The target is a putative Se/S carrier protein-like domain-containing protein from Ruminococcus: MTTTIAMPSLTHAMKGQKVLQAAGYHTQVHKTKQGNAQGCGYSLQVQAGAASVLRLLEQSAVPFLSYTEE

The starting design is an 82-residue minibinder: SMYLRTLDKILAYADAAPGLSAKEMSRKLDTMGRILRKYAGREDDLIAVIKKYAKDPNMKEFIIYNAKENGLDKLAARVRAL

Folding the sequences together gives this model.
């Protein structure tokens, strides 16, 4: 199960990655080829379900724009 | 200089974001921080590398953030002005 999170910036994606790594999640940061209306072209990809990941980002005050779960 | 070429490679890697793992990002940010601090009195050399990446607003803010995190407020201000 993979959650892809649209991040407001590279800096926020990096902060989210650090937070999730500390909690033991496997993550990657990708630049999208084209930003969408909800994002500026960076995503945080996490090998986990969305509920626990998004809760942790919120608890750590790391903003995000949207997400998809696969 | 090897340090400035390494800075260029790190910024190129962040700019491309080809699937940056947390471990790789951490190592590259640590290396970048050491280079930035080494060149704290030589901001012109740093700017010569940085300016092409700062055309992208995301990279500009990323560089400014890392400059401030490493105590280089003068560099951060100069990058803001690019």

The site on the target combines a helical face (L10, T11, M14, K15, Q17, K18, Q21) with strand residues including V29, H30, K31 and Y42. Every structure here, and every gain or loss in binding, is computed rather than measured. Each step makes one or more swaps in the reference, the best binder so far.

## Step 1: A17G

Binder loop residue A17 rests against target H30, K31 and Y42, and hydrogen-bonds to K31 backbone to backbone. Does A17G give better affinity than the reference has?

Prediction: No, poorer affinity. The variant has no reliable pose. Removing the methyl group may cost packing and loosen the loop in this setting.

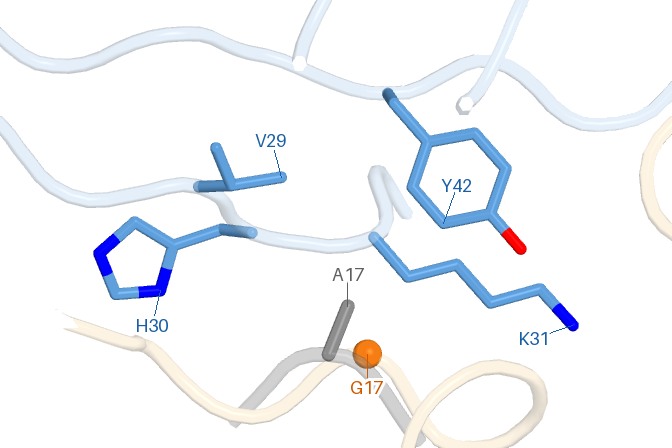
A17G beside target V29, H30, K31 and Y42, with the old side chain gray, the new orange and target residues blue. These views use one predicted model apiece and draw its polar contacts as dashes; a bond that most other predictions lack is treated as absent in the text.

## Step 2: L20Q/M25F

Binder L20 packs against target V29 and makes backbone hydrogen bonds with V29 and Q17, while M25 grazes target M14 and Q17. What is the expected outcome of L20Q/M25F?

Prediction: Probably diminished binding. No clear pose emerges. Glutamine's polarity or phenylalanine's bulk could be responsible.

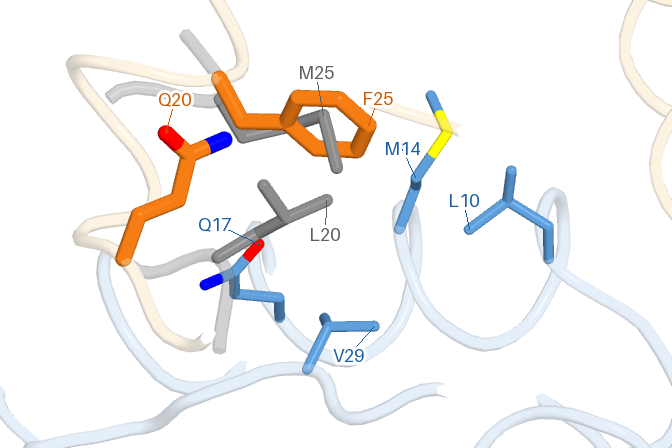
L20Q/M25F near target L10, M14, Q17 and V29.

## Step 3: G19S/S21A/L29V/Y65Q

Binder G19 pairs with target V29's backbone, and S21 brushes target Q17 and T27. Binder L29 and Y65 meet target M14, with Y65 also covering T11 and K15. Does G19S/S21A/L29V/Y65Q gain or lose affinity?

Prediction: It loses affinity. Its placement is uncertain. Reduced packing on the target helix is plausible, but no single swap can be blamed.

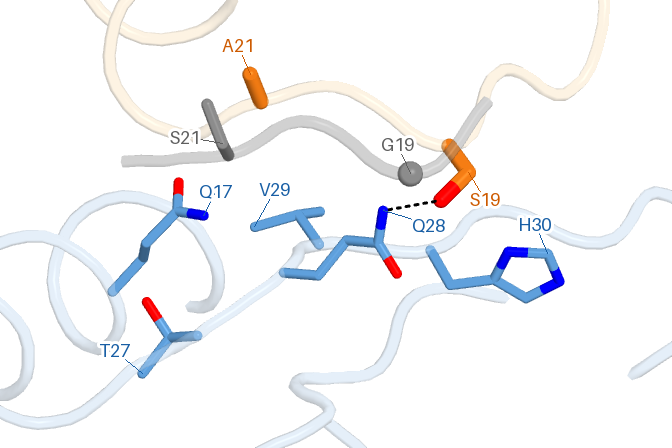
G19S/S21A near target Q17, T27 and V29.

## Step 4: L29I/K38R

In the binder's second helix, L29 leans on target M14, while K38 has no lasting contact. Would L29I/K38R outcompete the reference?

Prediction: No, plausibly it would lose. Both swaps look conservative, yet no dependable pose results. Isoleucine branches closer to the backbone and may fit this helix less well.

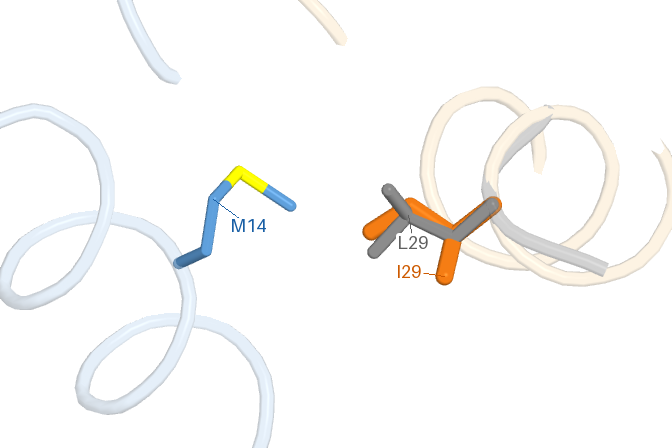
L29I beside target M14.

## Step 5: D56I/E61S

Binder D56, in a loop, forms a salt bridge with target K31, and E61 skims target T11. Does D56I/E61S give better affinity?

Prediction: No, poorer affinity. The binding mode is unresolved. Isoleucine cannot pair with lysine's charge, a likely cost, though E61S may contribute.

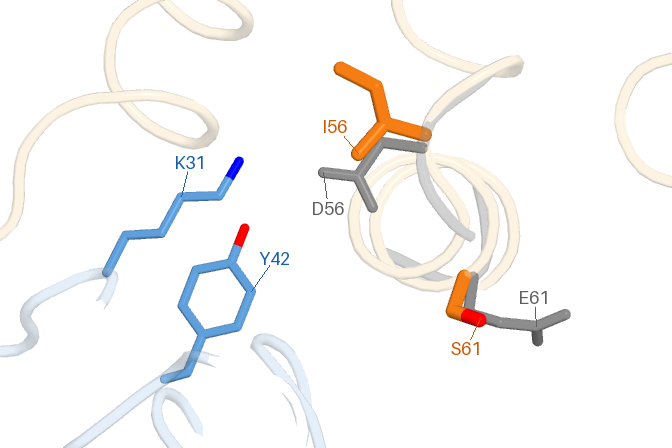
D56I/E61S laid onto the reference pose, near target K31 and Y42.

## Step 6: R80K

R80, in the binder's fifth helix, makes no consistent contact with the target. What should we expect from R80K?

Prediction: Probably improved binding, and this variant becomes the reference. K80 does not engage the target either, so its contacts do not explain the gain.

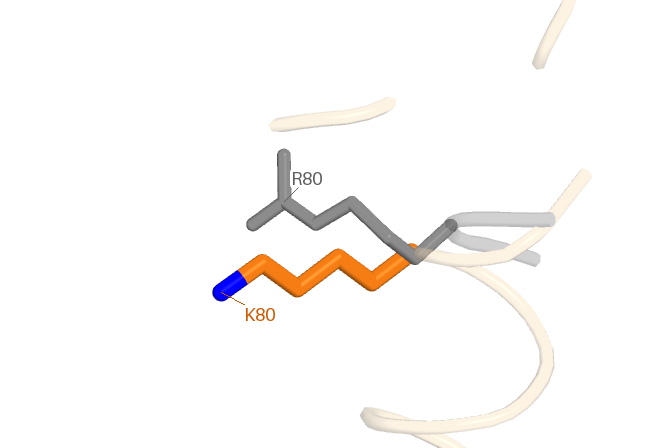
R80K, with no target residue close enough to draw.

## Step 7: L29Q

In the new reference, binder L29 no longer holds a steady contact with the target. Does L29Q gain or lose affinity?

Prediction: It loses affinity, so leucine stays. Q29 just reaches target K18, and binder N58 gains a hydrogen bond to target L10's backbone. These additions leave the loss unexplained.

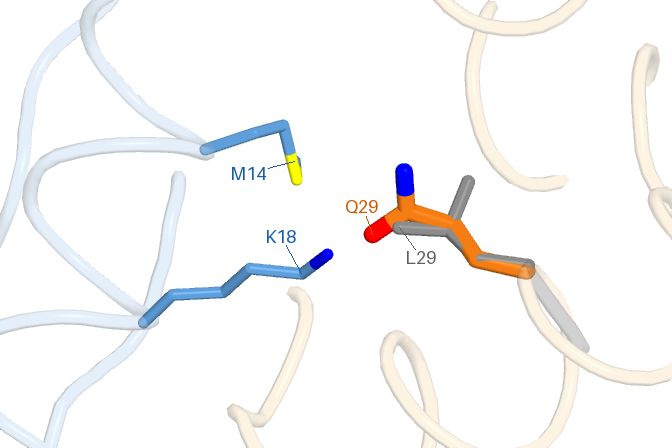
L29Q near target M14 and K18.

## Step 8: A17G with K80

Binder A17 still nestles against target H30, K31 and Y42, bonded to K31's backbone. Would A17G outcompete this reference?

Prediction: No, plausibly it would lose by a wide margin. Again the pose is uncertain, suggesting that alanine's packing or stiffness matters with these neighbors.

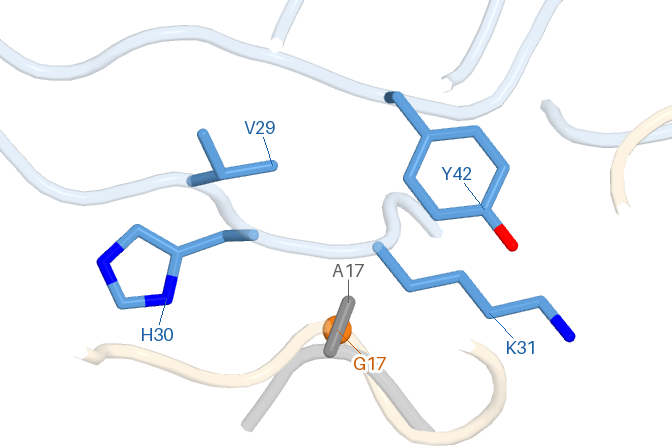
A17G near target V29, H30, K31 and Y42.

## Step 9: L20Q

Binder L20 links the loop to target Q17 and V29 through backbone hydrogen bonds. Does L20Q alone give better affinity?

Prediction: No, far poorer affinity, with no convincing pose. Glutamine offers the same backbone groups, so a hydrophobic side chain probably helps hold them in position.

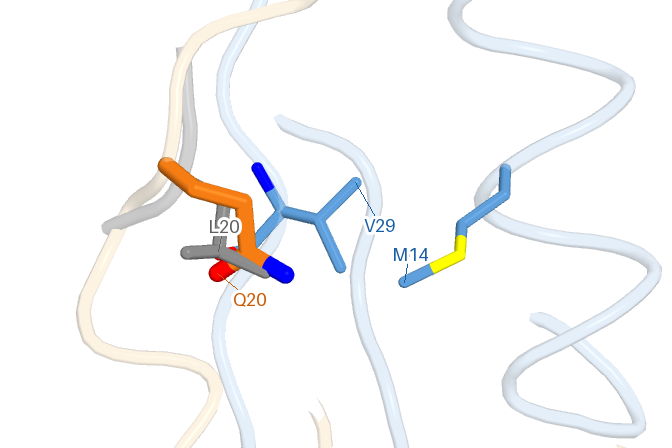
L20Q beside target M14 and V29.

## Step 10: Y65R

Y65, in the binder's fourth helix, lies across target T11 and K15. What is the expected outcome of Y65R?

Prediction: Probably greatly diminished binding. The variant cannot be placed reliably. Losing the ring may remove a packing surface, and arginine could also repel target K15.

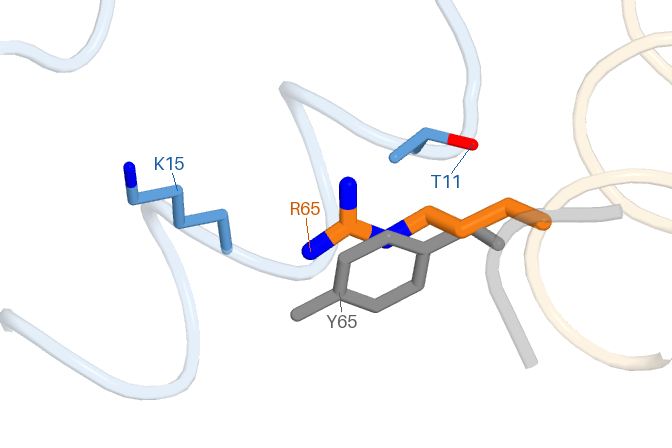
Y65R beside target T11 and K15.

## Step 11: Y65T

The reference keeps Y65 against target T11 and K15. Does Y65T gain or lose affinity?

Prediction: It loses a great deal, and no clear pose remains. Threonine is uncharged, so the missing aromatic surface is a simpler explanation for both single swaps than repulsion.

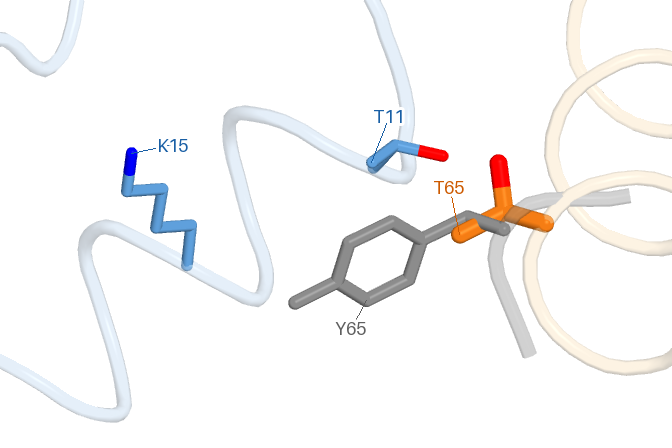
Y65T beside target T11 and K15.

## Step 12: A17Y/G19H/L20W/N58Y

Binder A17, G19 and L20 run along the target strand at K31 and V29, while binder N58 rests on target Y42. Would A17Y/G19H/L20W/N58Y outcompete the reference?

Prediction: No, plausibly it would lose heavily. The complex is poorly defined. So many large rings may keep the backbones too far apart to pair.

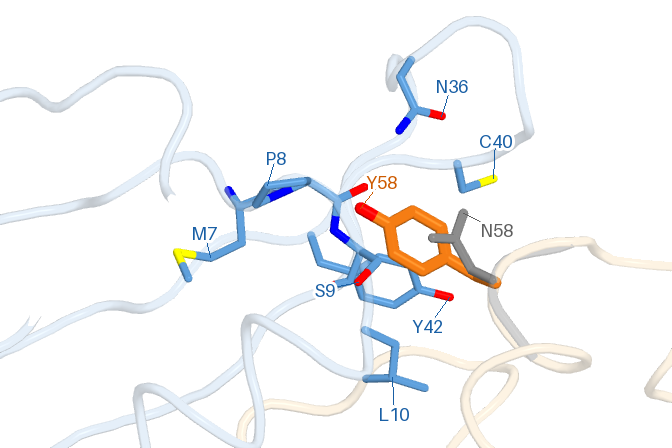
N58Y laid onto the reference pose, near target P8, S9, L10, C40 and Y42.

## Step 13: A17H/P57L

Binder A17 sits against target H30, K31 and Y42, while P57, in the fourth helix, has no stable target contact. Does A17H/P57L give better affinity?

Prediction: No, far poorer affinity, without a trustworthy pose. Histidine may crowd the strand, though replacing proline could also disturb the start of the helix.

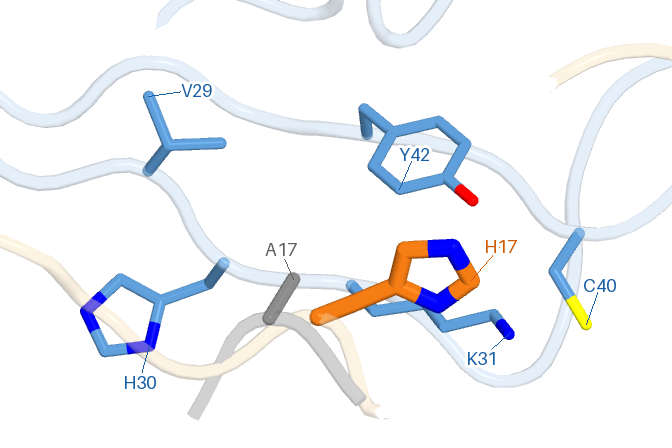
A17H laid onto the reference pose, near target H30, K31 and Y42.

## Step 14: A14L/A17G/L29Q/K80R

A14, in the binder's first helix, grazes target L10, and A17 packs against target H30, K31 and Y42. Binder L29 and K80 lack steady contacts. What should we expect from A14L/A17G/L29Q/K80R?

Prediction: Probably greatly improved binding. All four swaps enter the reference, undoing R80K.

L14 brushes target Y42, G17 keeps the backbone bond to target K31, and Q29 packs against target M14 while hydrogen-bonding to K18. Binder M25 now packs against target V29, F62 meets target T11, and N58 bonds to target L10's backbone. Binder G19 loses its bond to target V29.

Alone, A17G and L29Q each lowered predicted affinity, and K80 outperformed R80. Perhaps the larger L14 reseats the interface so that glycine and glutamine fit, but no variant isolates it.

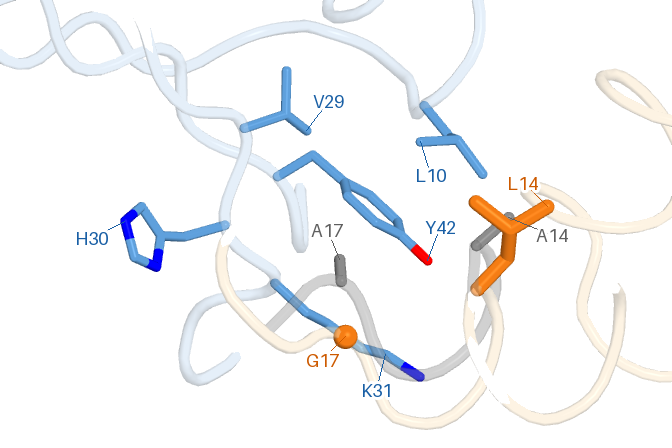
A14L/A17G near target L10, H30, K31 and Y42.

## Step 15: L20I/N66Q

Binder L20 retains its backbone bonds with target Q17 and V29, while N66, in the fourth helix, has no regular target partner. Does L20I/N66Q gain or lose affinity?

Prediction: It gains affinity and becomes the reference. I20 keeps those bonds, and Q66 lightly touches target M14. Binder L14 gains a backbone hydrogen bond to target Y42, and G19 pairs with target V29 again. Isoleucine may seat the loop better while remaining hydrophobic, though either swap could drive the gain.

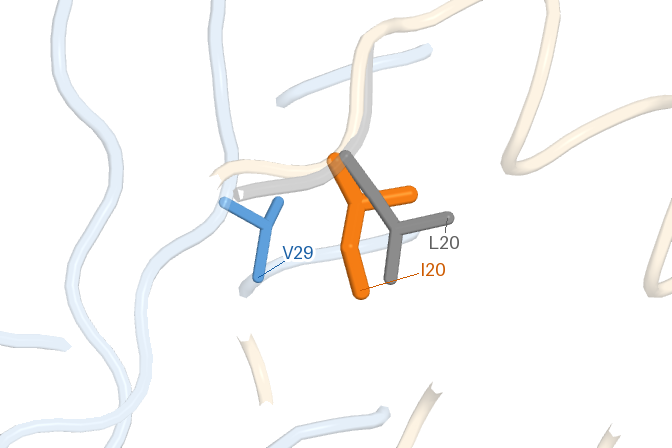
L20I beside target V29.

## Step 16: D15Y/G17D/S21N/N58I

Binder D15 and G17 make backbone hydrogen bonds with target K31, and D15 adds a salt bridge. Binder S21 skims target Q17 and T27, while N58 bonds to target L10's backbone and rests on Y42. Would D15Y/G17D/S21N/N58I outcompete the reference?

Prediction: No, plausibly it would lose badly, so the reference stands. No reliable pose emerges. Tyrosine cannot keep the salt bridge, isoleucine's side chain cannot hydrogen-bond, and aspartate may crowd the strand. Any of these could contribute.

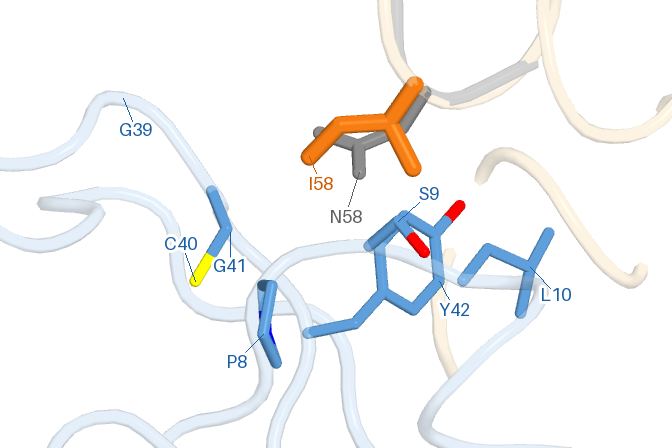
N58I laid onto the reference pose, near target P8, S9, L10, C40 and Y42.

## What this target wants

The best design comes from step 15, carries A14L/A17G/L20I/L29Q/N66Q, and is predicted to bind far better than the start: SMYLRTLDKILAYLDAGPGISAKEMSRKQDTMGRILRKYAGREDDLIAVIKKYAKDPNMKEFIIYQAKENGLDKLAARVRAL

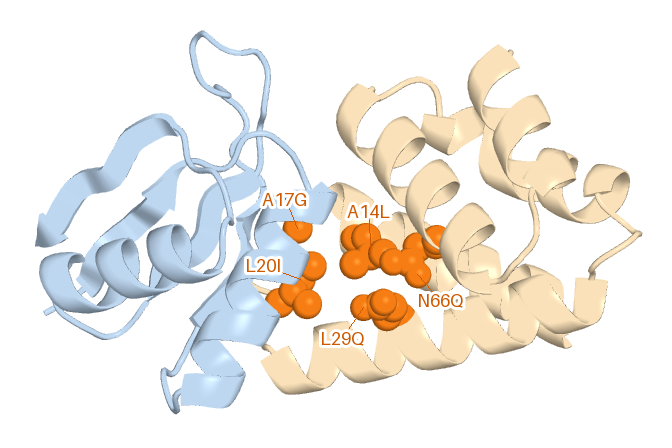
The final complex, with the target pale blue, the binder pale orange and side chains that differ from the start as orange spheres.

The predictions favor a binder loop that pairs its backbone with target V29 and K31. That means small residues at binder positions 17 and 19, and leucine or isoleucine at 20. Glycine at 17 is favored only in designs that also carry L14, Q29 and R80.

Against the target helix, the modelled interface uses hydrophobic and aromatic packing from binder A22, M25, F62 and Y65, with the most direct evidence for tyrosine at 65. Polar partners surround it: acidic D15 and D56 for target K31, Q29 for target K18, N58 for target L10's backbone, and E61 for target T11.

The predictions argue against glutamine at 20 and losing the ring at 65. They also disfavor bulk in the loop and removing the acids beside target K31, though that evidence comes only from combined swaps.